# Mutating a minibinder against a VCBS repeat-containing protein

Target, a VCBS repeat-containing protein from a Chitinophagales bacterium: MKRLSLLFFFYLATVNTTFSQEIIKGLKNTVSLVQKSAKIPSIKNKDGSTIVLRYKESEGLMVTMGKNGKNSDFSGPFPNALMVQVGEMDIDKDGKLEILVGSRTSPESVEVEIYKKAEFEIFYKLWSTLTGFDSFEFTGDGHIKLYDTKGNFGLYTIMEDGKLNAM

Starting design, an 82-residue minibinder: MITVDEFLAEVEREFARRGERPTFKPLNPSAEARGRQVLVEFRARGVEFIIVFGASFEDASPEEVRRRIDVAWNIAERRARR

Structure prediction before any mutation:
């Protein structure tokens, strides 16, 4: 009998008691990374750009955009985050994907950054920052639900200036 | 459990302790929403973002309100250094 099943069970029990697995639901593409992981997950786009998550010793979790041999650490570092999730979605239906970066420092401490892609490919503008919720969901019809840990939620749209309007 | 007015007052006290004033959005839940949420426009240190306080604030102590505001302040501090 392998000992792996005991360690796996202990790990799952720990995860289940601290926080939800996903910060942002309903994204087209998404990857995530836990603190101190050696993995380097990425999102590869049709235009040749990549979004890379990596853990940098002494700095924490970092999000990097790369294209045409150029890189930009556009989000992070997140030295105290237990997990970071990055993904893409056309939030305002303009045909361009926004980038969402979610970071979690505790079950009730989540930050979501939303970036709009600049006209020139490796620069993104921070469009919105949101905190004070457990998880973020796109409904598929351009709306946003922000959940607390008890499953209560508000329903919102994002305005042109990056602020939320309650529906 | 605290009332919405008591919660807003505690948020104002915590912001005032830090030399700032919050801006509250109207508390009007949508037909599809579950529970109540308060949106606070945070503005300090050249940073602006939205703090969402969900229905769980109704069970919060003053210490929990301070903790949530501390989280927002730490975000602002990090961004100001970038």
């Amino acid at each position: 009998m392998k000992r792996l099943s005991l360690l796996f069970f202990f790990y799952l029990a720990t995860v289940n008691t601290t926080f939800s697995q996903e910060i942002i639901k309903g994204l087209k593409n998404t990857v995530s990374l836990v603190q101190k992981s050696a993995k380097i997950p990425s999102i590869k786009n049709k235009d040749g750009s990549t979004i890379v998550l990596r853990y940098k010793e002494s700095e924490g979790l970092m999000v990097t955009m790369g294209k045409n041999g150029k890189n930009s650490d556009f989000s992070g570092p997140f030295p105290n985050a237990l997990m970071v999730q990055v993904g893409e979605m056309d939030i305002d239906k303009d045909g361009k994907l926004e980038i969402l970066v979610g970071s979690r420092t505790s079950p009730e401490s989540v930050e979501v950054e939303i970036y709009k892609k600049a006209e020139f490919e490796i620069f993104y503008k921070l469009w919105s920052t949101l905190t004070g919720f457990d998880s973020f969901e796109f409904t598929g019809d351009g709306h946003i639900k922000l959940y607390d840990t008890k499953g209560n939620f508000g329903l919102y749209t994002i305005m042109e200036d990056g602020k939320l309007n309650a529906m | 459990m605290i009332t919405v007015d008591e919660f807003l007052a505690e948020v104002e006290r915590e912001f005032a302790r830090r030399g700032e004033r919050p801006t509250f959005k109207p508390l009007n839940p949508s037909a599809e929403a579950r529970g109540r949420q308060v949106l606070v426009e945070f503005r300090a240190r050249g940073v602006e973002f939205i703090i969402v306080f969900g229905a769980s604030f109704e069970d919060a102590s003053p210490e929990e309100v301070r903790r949530r505001i501390d989280v927002a302040w730490n975000i602002a501090e990090r961004r100001a250094r970038r």

## The site

Binder strand 3 pairs with a target strand, I50 and V52 making backbone hydrogen bonds to target T129 and T131. Nearby, binder Q37 and L39 rest against target Y156, and binder E41 and E48 form salt bridges with target K163. Helix 3 presents arginines to target E111 and E113.

All structures, and all judgments that binding rises, falls or holds steady, come from computation rather than experiment. Each variant is made from and compared with the working design, the best so far.

## A33->W

This mutation is predicted to weaken binding. In helix 2, alanine only grazes target F153 and G154. Tryptophan packs against both, but binder R34 loses its backbone hydrogen bond to target F153, and binder E32 and Q37 lose packing. The bulky ring probably displaces its neighbours.

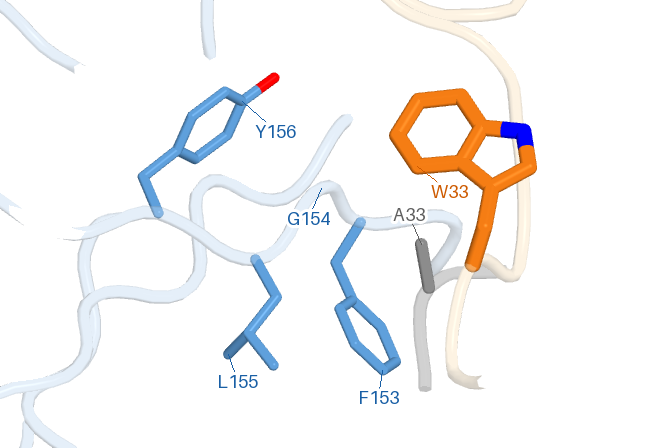
Binder A33->W beside target F153 and G154, with the old side chain gray, the new one orange and target residues blue. Here and below, any dashes link polar atoms that lie close in one sampled model; the text follows the consensus of the predictions, so the two can differ.

## R34->D

Predicted affinity decreases with R34->D. Aspartate keeps the backbone hydrogen bond to target F153, but packs against target N152 instead, and binder E32 leaves target L155. Arginine's longer chain may suit the aromatic surface better.

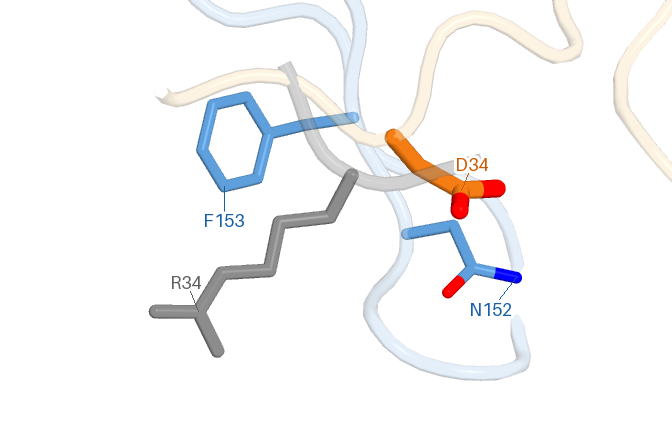
Binder R34->D with target N152 and F153.

## Q37->T/D59->Y

This pair of loop mutations is far inferior by the score. Glutamine hydrogen-bonds to target Y156 and the backbone of target L146 and G154, whereas binder D59 has no stable partner. The variant cannot be placed reliably. Threonine may be too short to span that network, although tyrosine could share the blame.

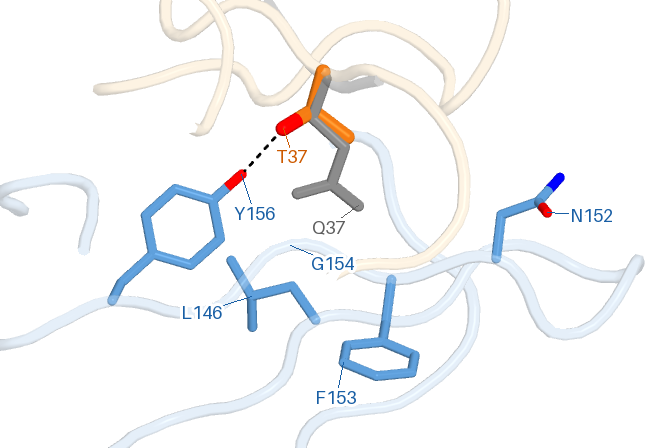
Binder Q37->T among target L146, F153, G154 and Y156.

## L39->E/E41->R

Together, these strand 2 mutations are predicted to weaken binding greatly. The first puts a charge where leucine covers target Y156 and L164, and the second reverses the charge facing target K163. Either could explain why no dependable binding geometry emerges.

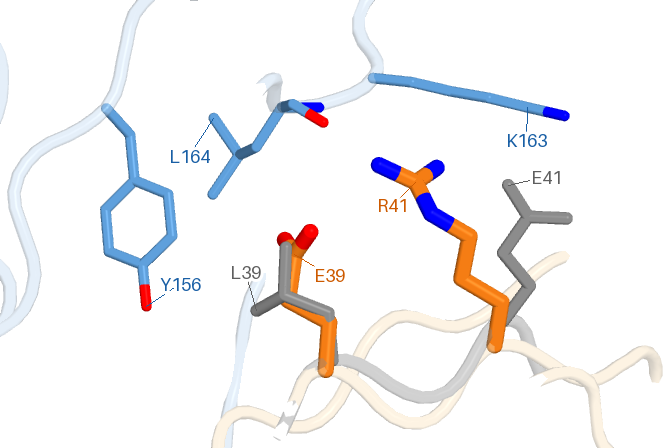
Binder L39->E/E41->R, overlaid on the working design's pose, near target Y156, K163 and L164.

## A33->I/R67->F

The variant A33->I/R67->F is inferior by the score, and its position on the target is uncertain. Binder R67, in helix 3, has no persistent contact to lose. Isoleucine, like tryptophan, may crowd the space beside target F153 and G154, but its effect is not isolated.

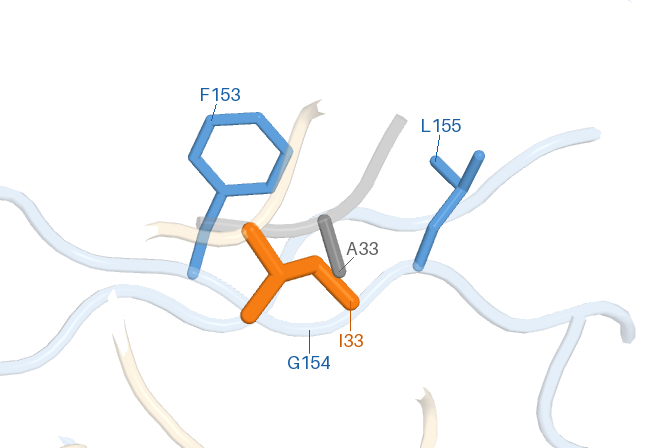
Binder A33->I next to target F153, G154 and L155.

## E41->D/D59->E

Predicted affinity increases sharply with E41->D/D59->E, which becomes the working design. The shorter acid at 41 gives up packing on target K163 but retains the salt bridge. The longer acid at 59 reaches target K150 to form a new one, and binder S30 gains contacts with target G154, L155 and Y156. Adjusting reach while preserving charge plausibly helps, though neither mutation can be credited separately.

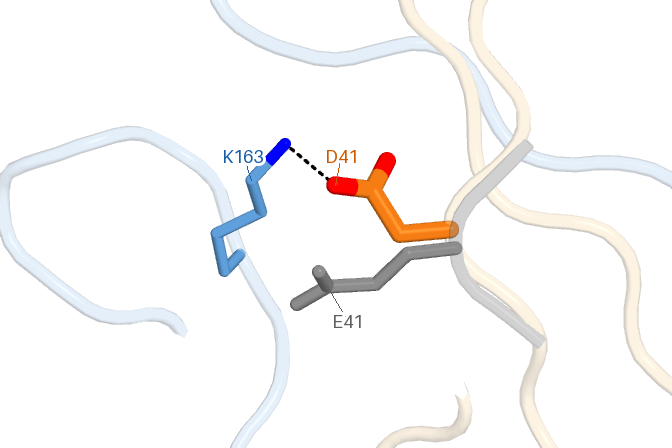
Binder E41->D with target K163.

## I50->Q

Glutamine here is predicted to weaken binding substantially. It preserves the strand pairing and isoleucine's packing on target L130 and K163, while adding packing on target L164 and a hydrogen bond to its backbone. Binder S30, meanwhile, trades its recent contacts for target M167. The local contacts do not explain the drop.

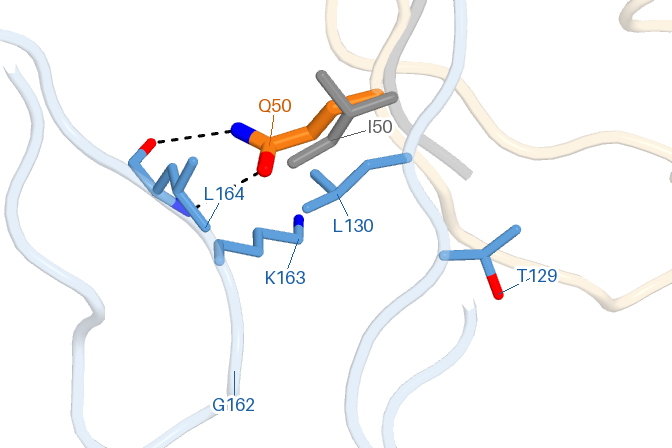
Binder I50->Q among target T129, L130, K163 and L164.

## R68->N/R79->Y

Replacing these two helix 3 arginines greatly decreases predicted affinity and leaves no trustworthy model of the complex. In the working design, R68 touches target G132, while R79 bridges to target E111 and E113 and hydrogen-bonds to target T129. Removing positive charge beside an acidic patch is a likely contributor.

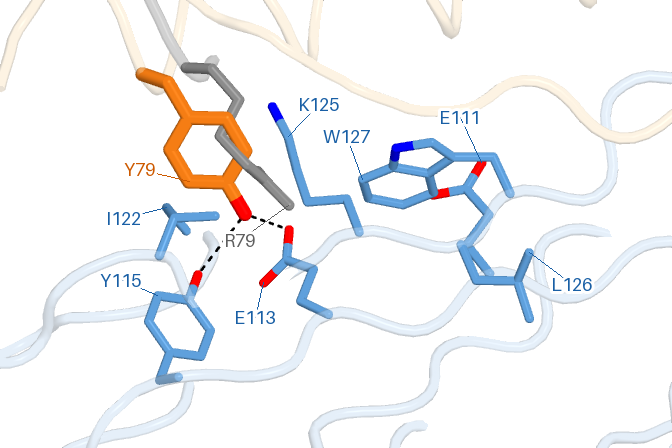
Binder R79->Y near target E111, E113 and L126.

## E58->R

E58->R is superior by the score and joins the working design. Neither side chain at this loop position holds a target contact, and binder S30 loses its contacts with target G154, L155 and Y156. A longer-range electrostatic effect is possible, but the contacts offer no explanation.

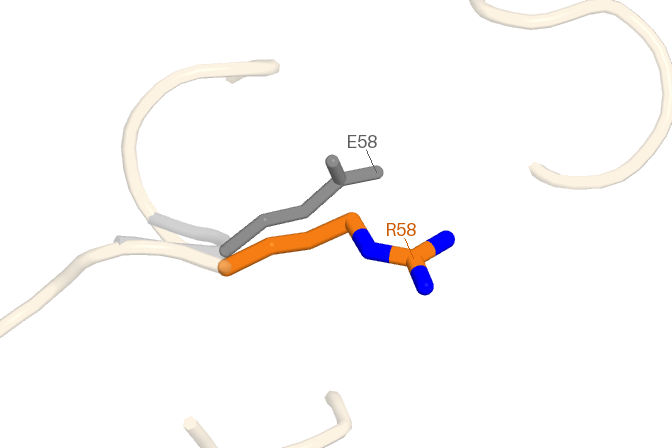
Binder E58->R, with no target residue close enough to draw.

## I51->T

Predicted affinity falls steeply with I51->T. Isoleucine on strand 3 packs against target T131, and the smaller, more polar threonine does not. The binder shifts, gaining some contacts but losing packing on target F133, E108 and G132. This suggests that isoleucine helps seat the paired strand.

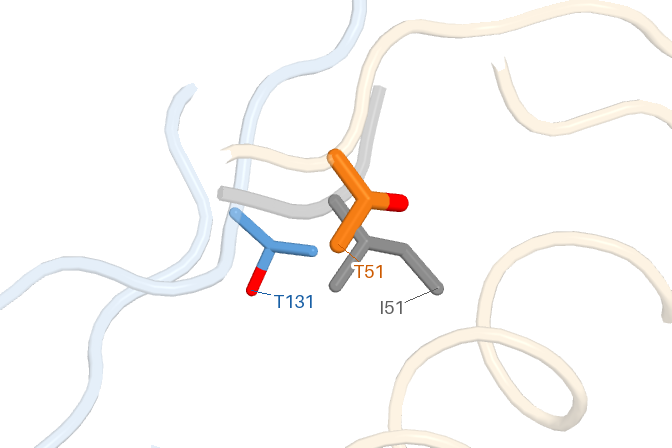
Binder I51->T beside target T131.

## G54->N/E64->Y

This combination is far inferior by the score. Where the loop glycine only brushes target D148, asparagine packs against it and hydrogen-bonds to the backbone of target G132. In helix 3, tyrosine gives up glutamate's contact with the like-charged target E108. The binder also moves, separating I51 from target T131 and R78 from target F78 and E113, which may outweigh the new bond.

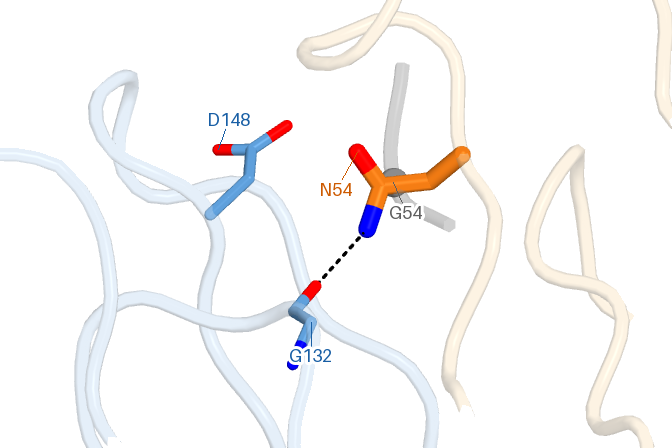
Binder G54->N with target G132 and D148.

## I51->S/R78->P

I51->S/R78->P is predicted to weaken binding severely, and no reliable placement is found. Serine removes the hydrophobic group lying on target T131. Proline replaces an arginine that packs on target G76 and F78 and pairs with target E111 and E113, and it may also distort helix 3.

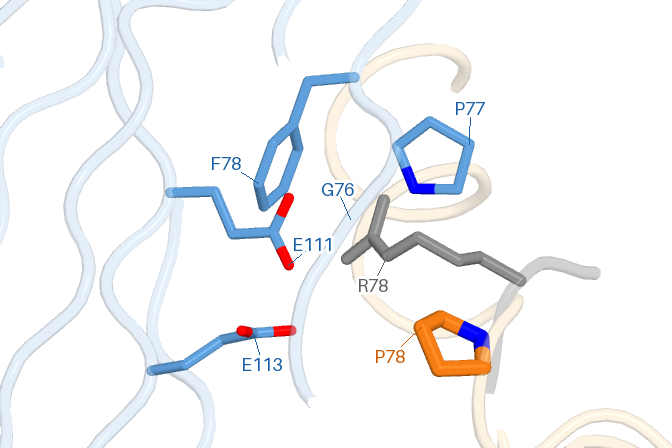
Binder R78->P, overlaid on the working design's pose, near target G76, F78, E111 and E113.

## E48->D/I75->L

Predicted affinity decreases with E48->D/I75->L. Aspartate maintains the salt bridge from strand 3 to target K163. Leucine in helix 3 stays against target E111 but exchanges target T131 for T129, while binder I51 and R68 lose their packing. Poorer coverage of target T131 and G132 may be the cost.

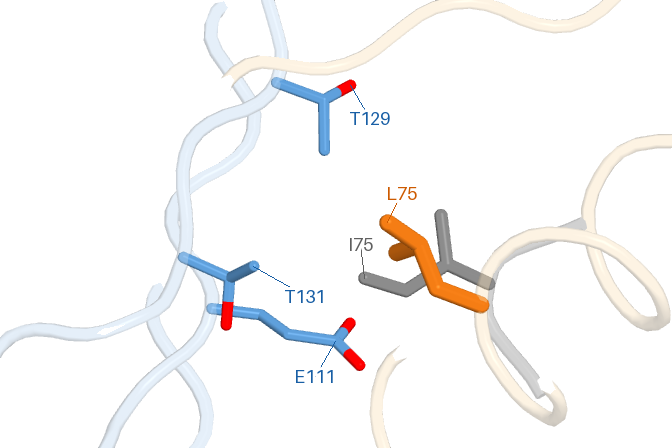
Binder I75->L among target E111, T129 and T131.

## I50->E/E64->Q

By the score, this variant is greatly inferior. Glutamate at 50 keeps the strand pairing and packing and adds a hydrogen bond to the backbone of target L164. Glutamine at 64 still touches target E108, without the repulsion. These contacts look favorable, so the penalty may come from partly burying a charge beside target L130.

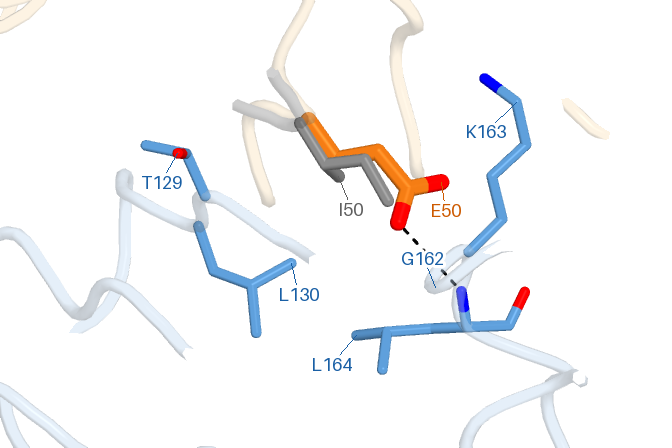
Binder I50->E among target T129, L130, K163 and L164.

## V52->S/E64->R

A large decrease in predicted affinity follows V52->S/E64->R, and the bound arrangement is uncertain. Arginine could in principle complement target E108, but serine removes the nonpolar surface that valine presents to target F133. That loss is the more obvious suspect, though it is not tested alone.

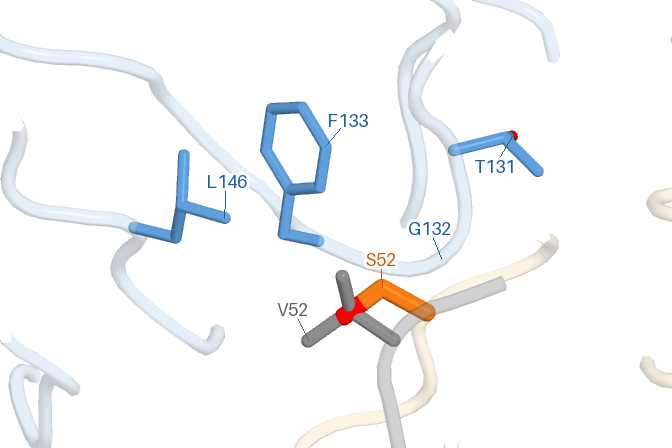
Binder V52->S, overlaid on the working design's pose, near target T131, G132, F133 and L146.

## I50->Q/A76->F

This pair is predicted to strengthen binding, and both mutations are kept. Glutamine again adds packing on target L164 and a hydrogen bond to its backbone. Position 76, in helix 3, has no lasting target contact as alanine or phenylalanine. Binder R68 leaves target G132, and binder R79 loses its bridge to target E113.

I50->Q alone fares much worse in the earlier design, so its effect appears to depend on context, perhaps binder F76 or R58. The contacts do not explain the reversal.

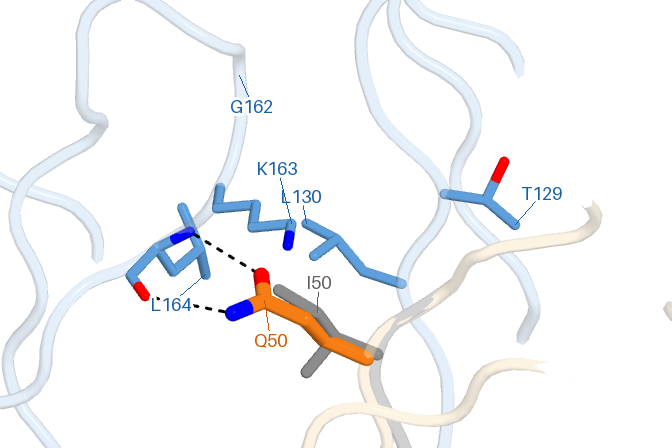
Binder I50->Q with target T129, L130, K163 and L164.

## The final design and what the target favors

The best design carries E41->D/I50->Q/E58->R/D59->E/A76->F: MITVDEFLAEVEREFARRGERPTFKPLNPSAEARGRQVLVDFRARGVEFQIVFGASFREASPEEVRRRIDVAWNIFERRARR

It is far superior to the start by the score, and its interface is modelled with confidence.

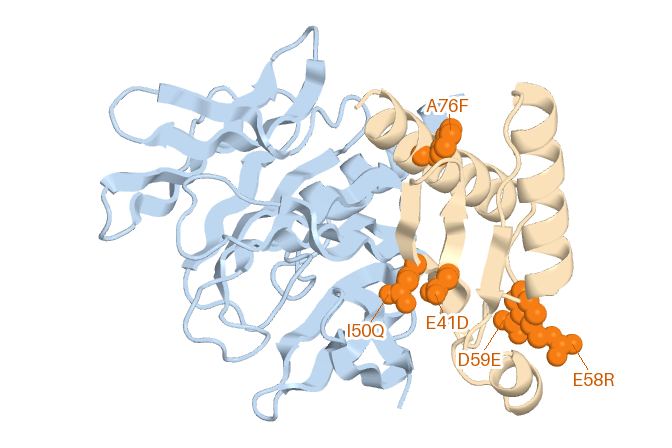
The final complex, with the target pale blue, the binder pale orange and side chains that differ from the start as orange spheres.

The predictions favor a binder strand paired with target T129 and T131, with hydrophobic I51 and V52 covering target T131 and F133. Binder position 50 takes isoleucine or, in the final context, glutamine. Alongside, the favored designs keep the hydrogen-bonding amide of Q37 and the nonpolar L39 against target Y156.

Around this core, they favor complementary charge: acids at binder 41 and 48 for target K163, glutamate at 59 for target K150, and arginines at 78 and 79 near the target's acidic patch. Binder I75 adds packing on target T131.

They disfavor bulk at binder 33, aspartate at 34 and small polar residues at 51. On evidence from paired mutations only, they also argue against serine at 52, acids at 39 or 50, and proline at 78.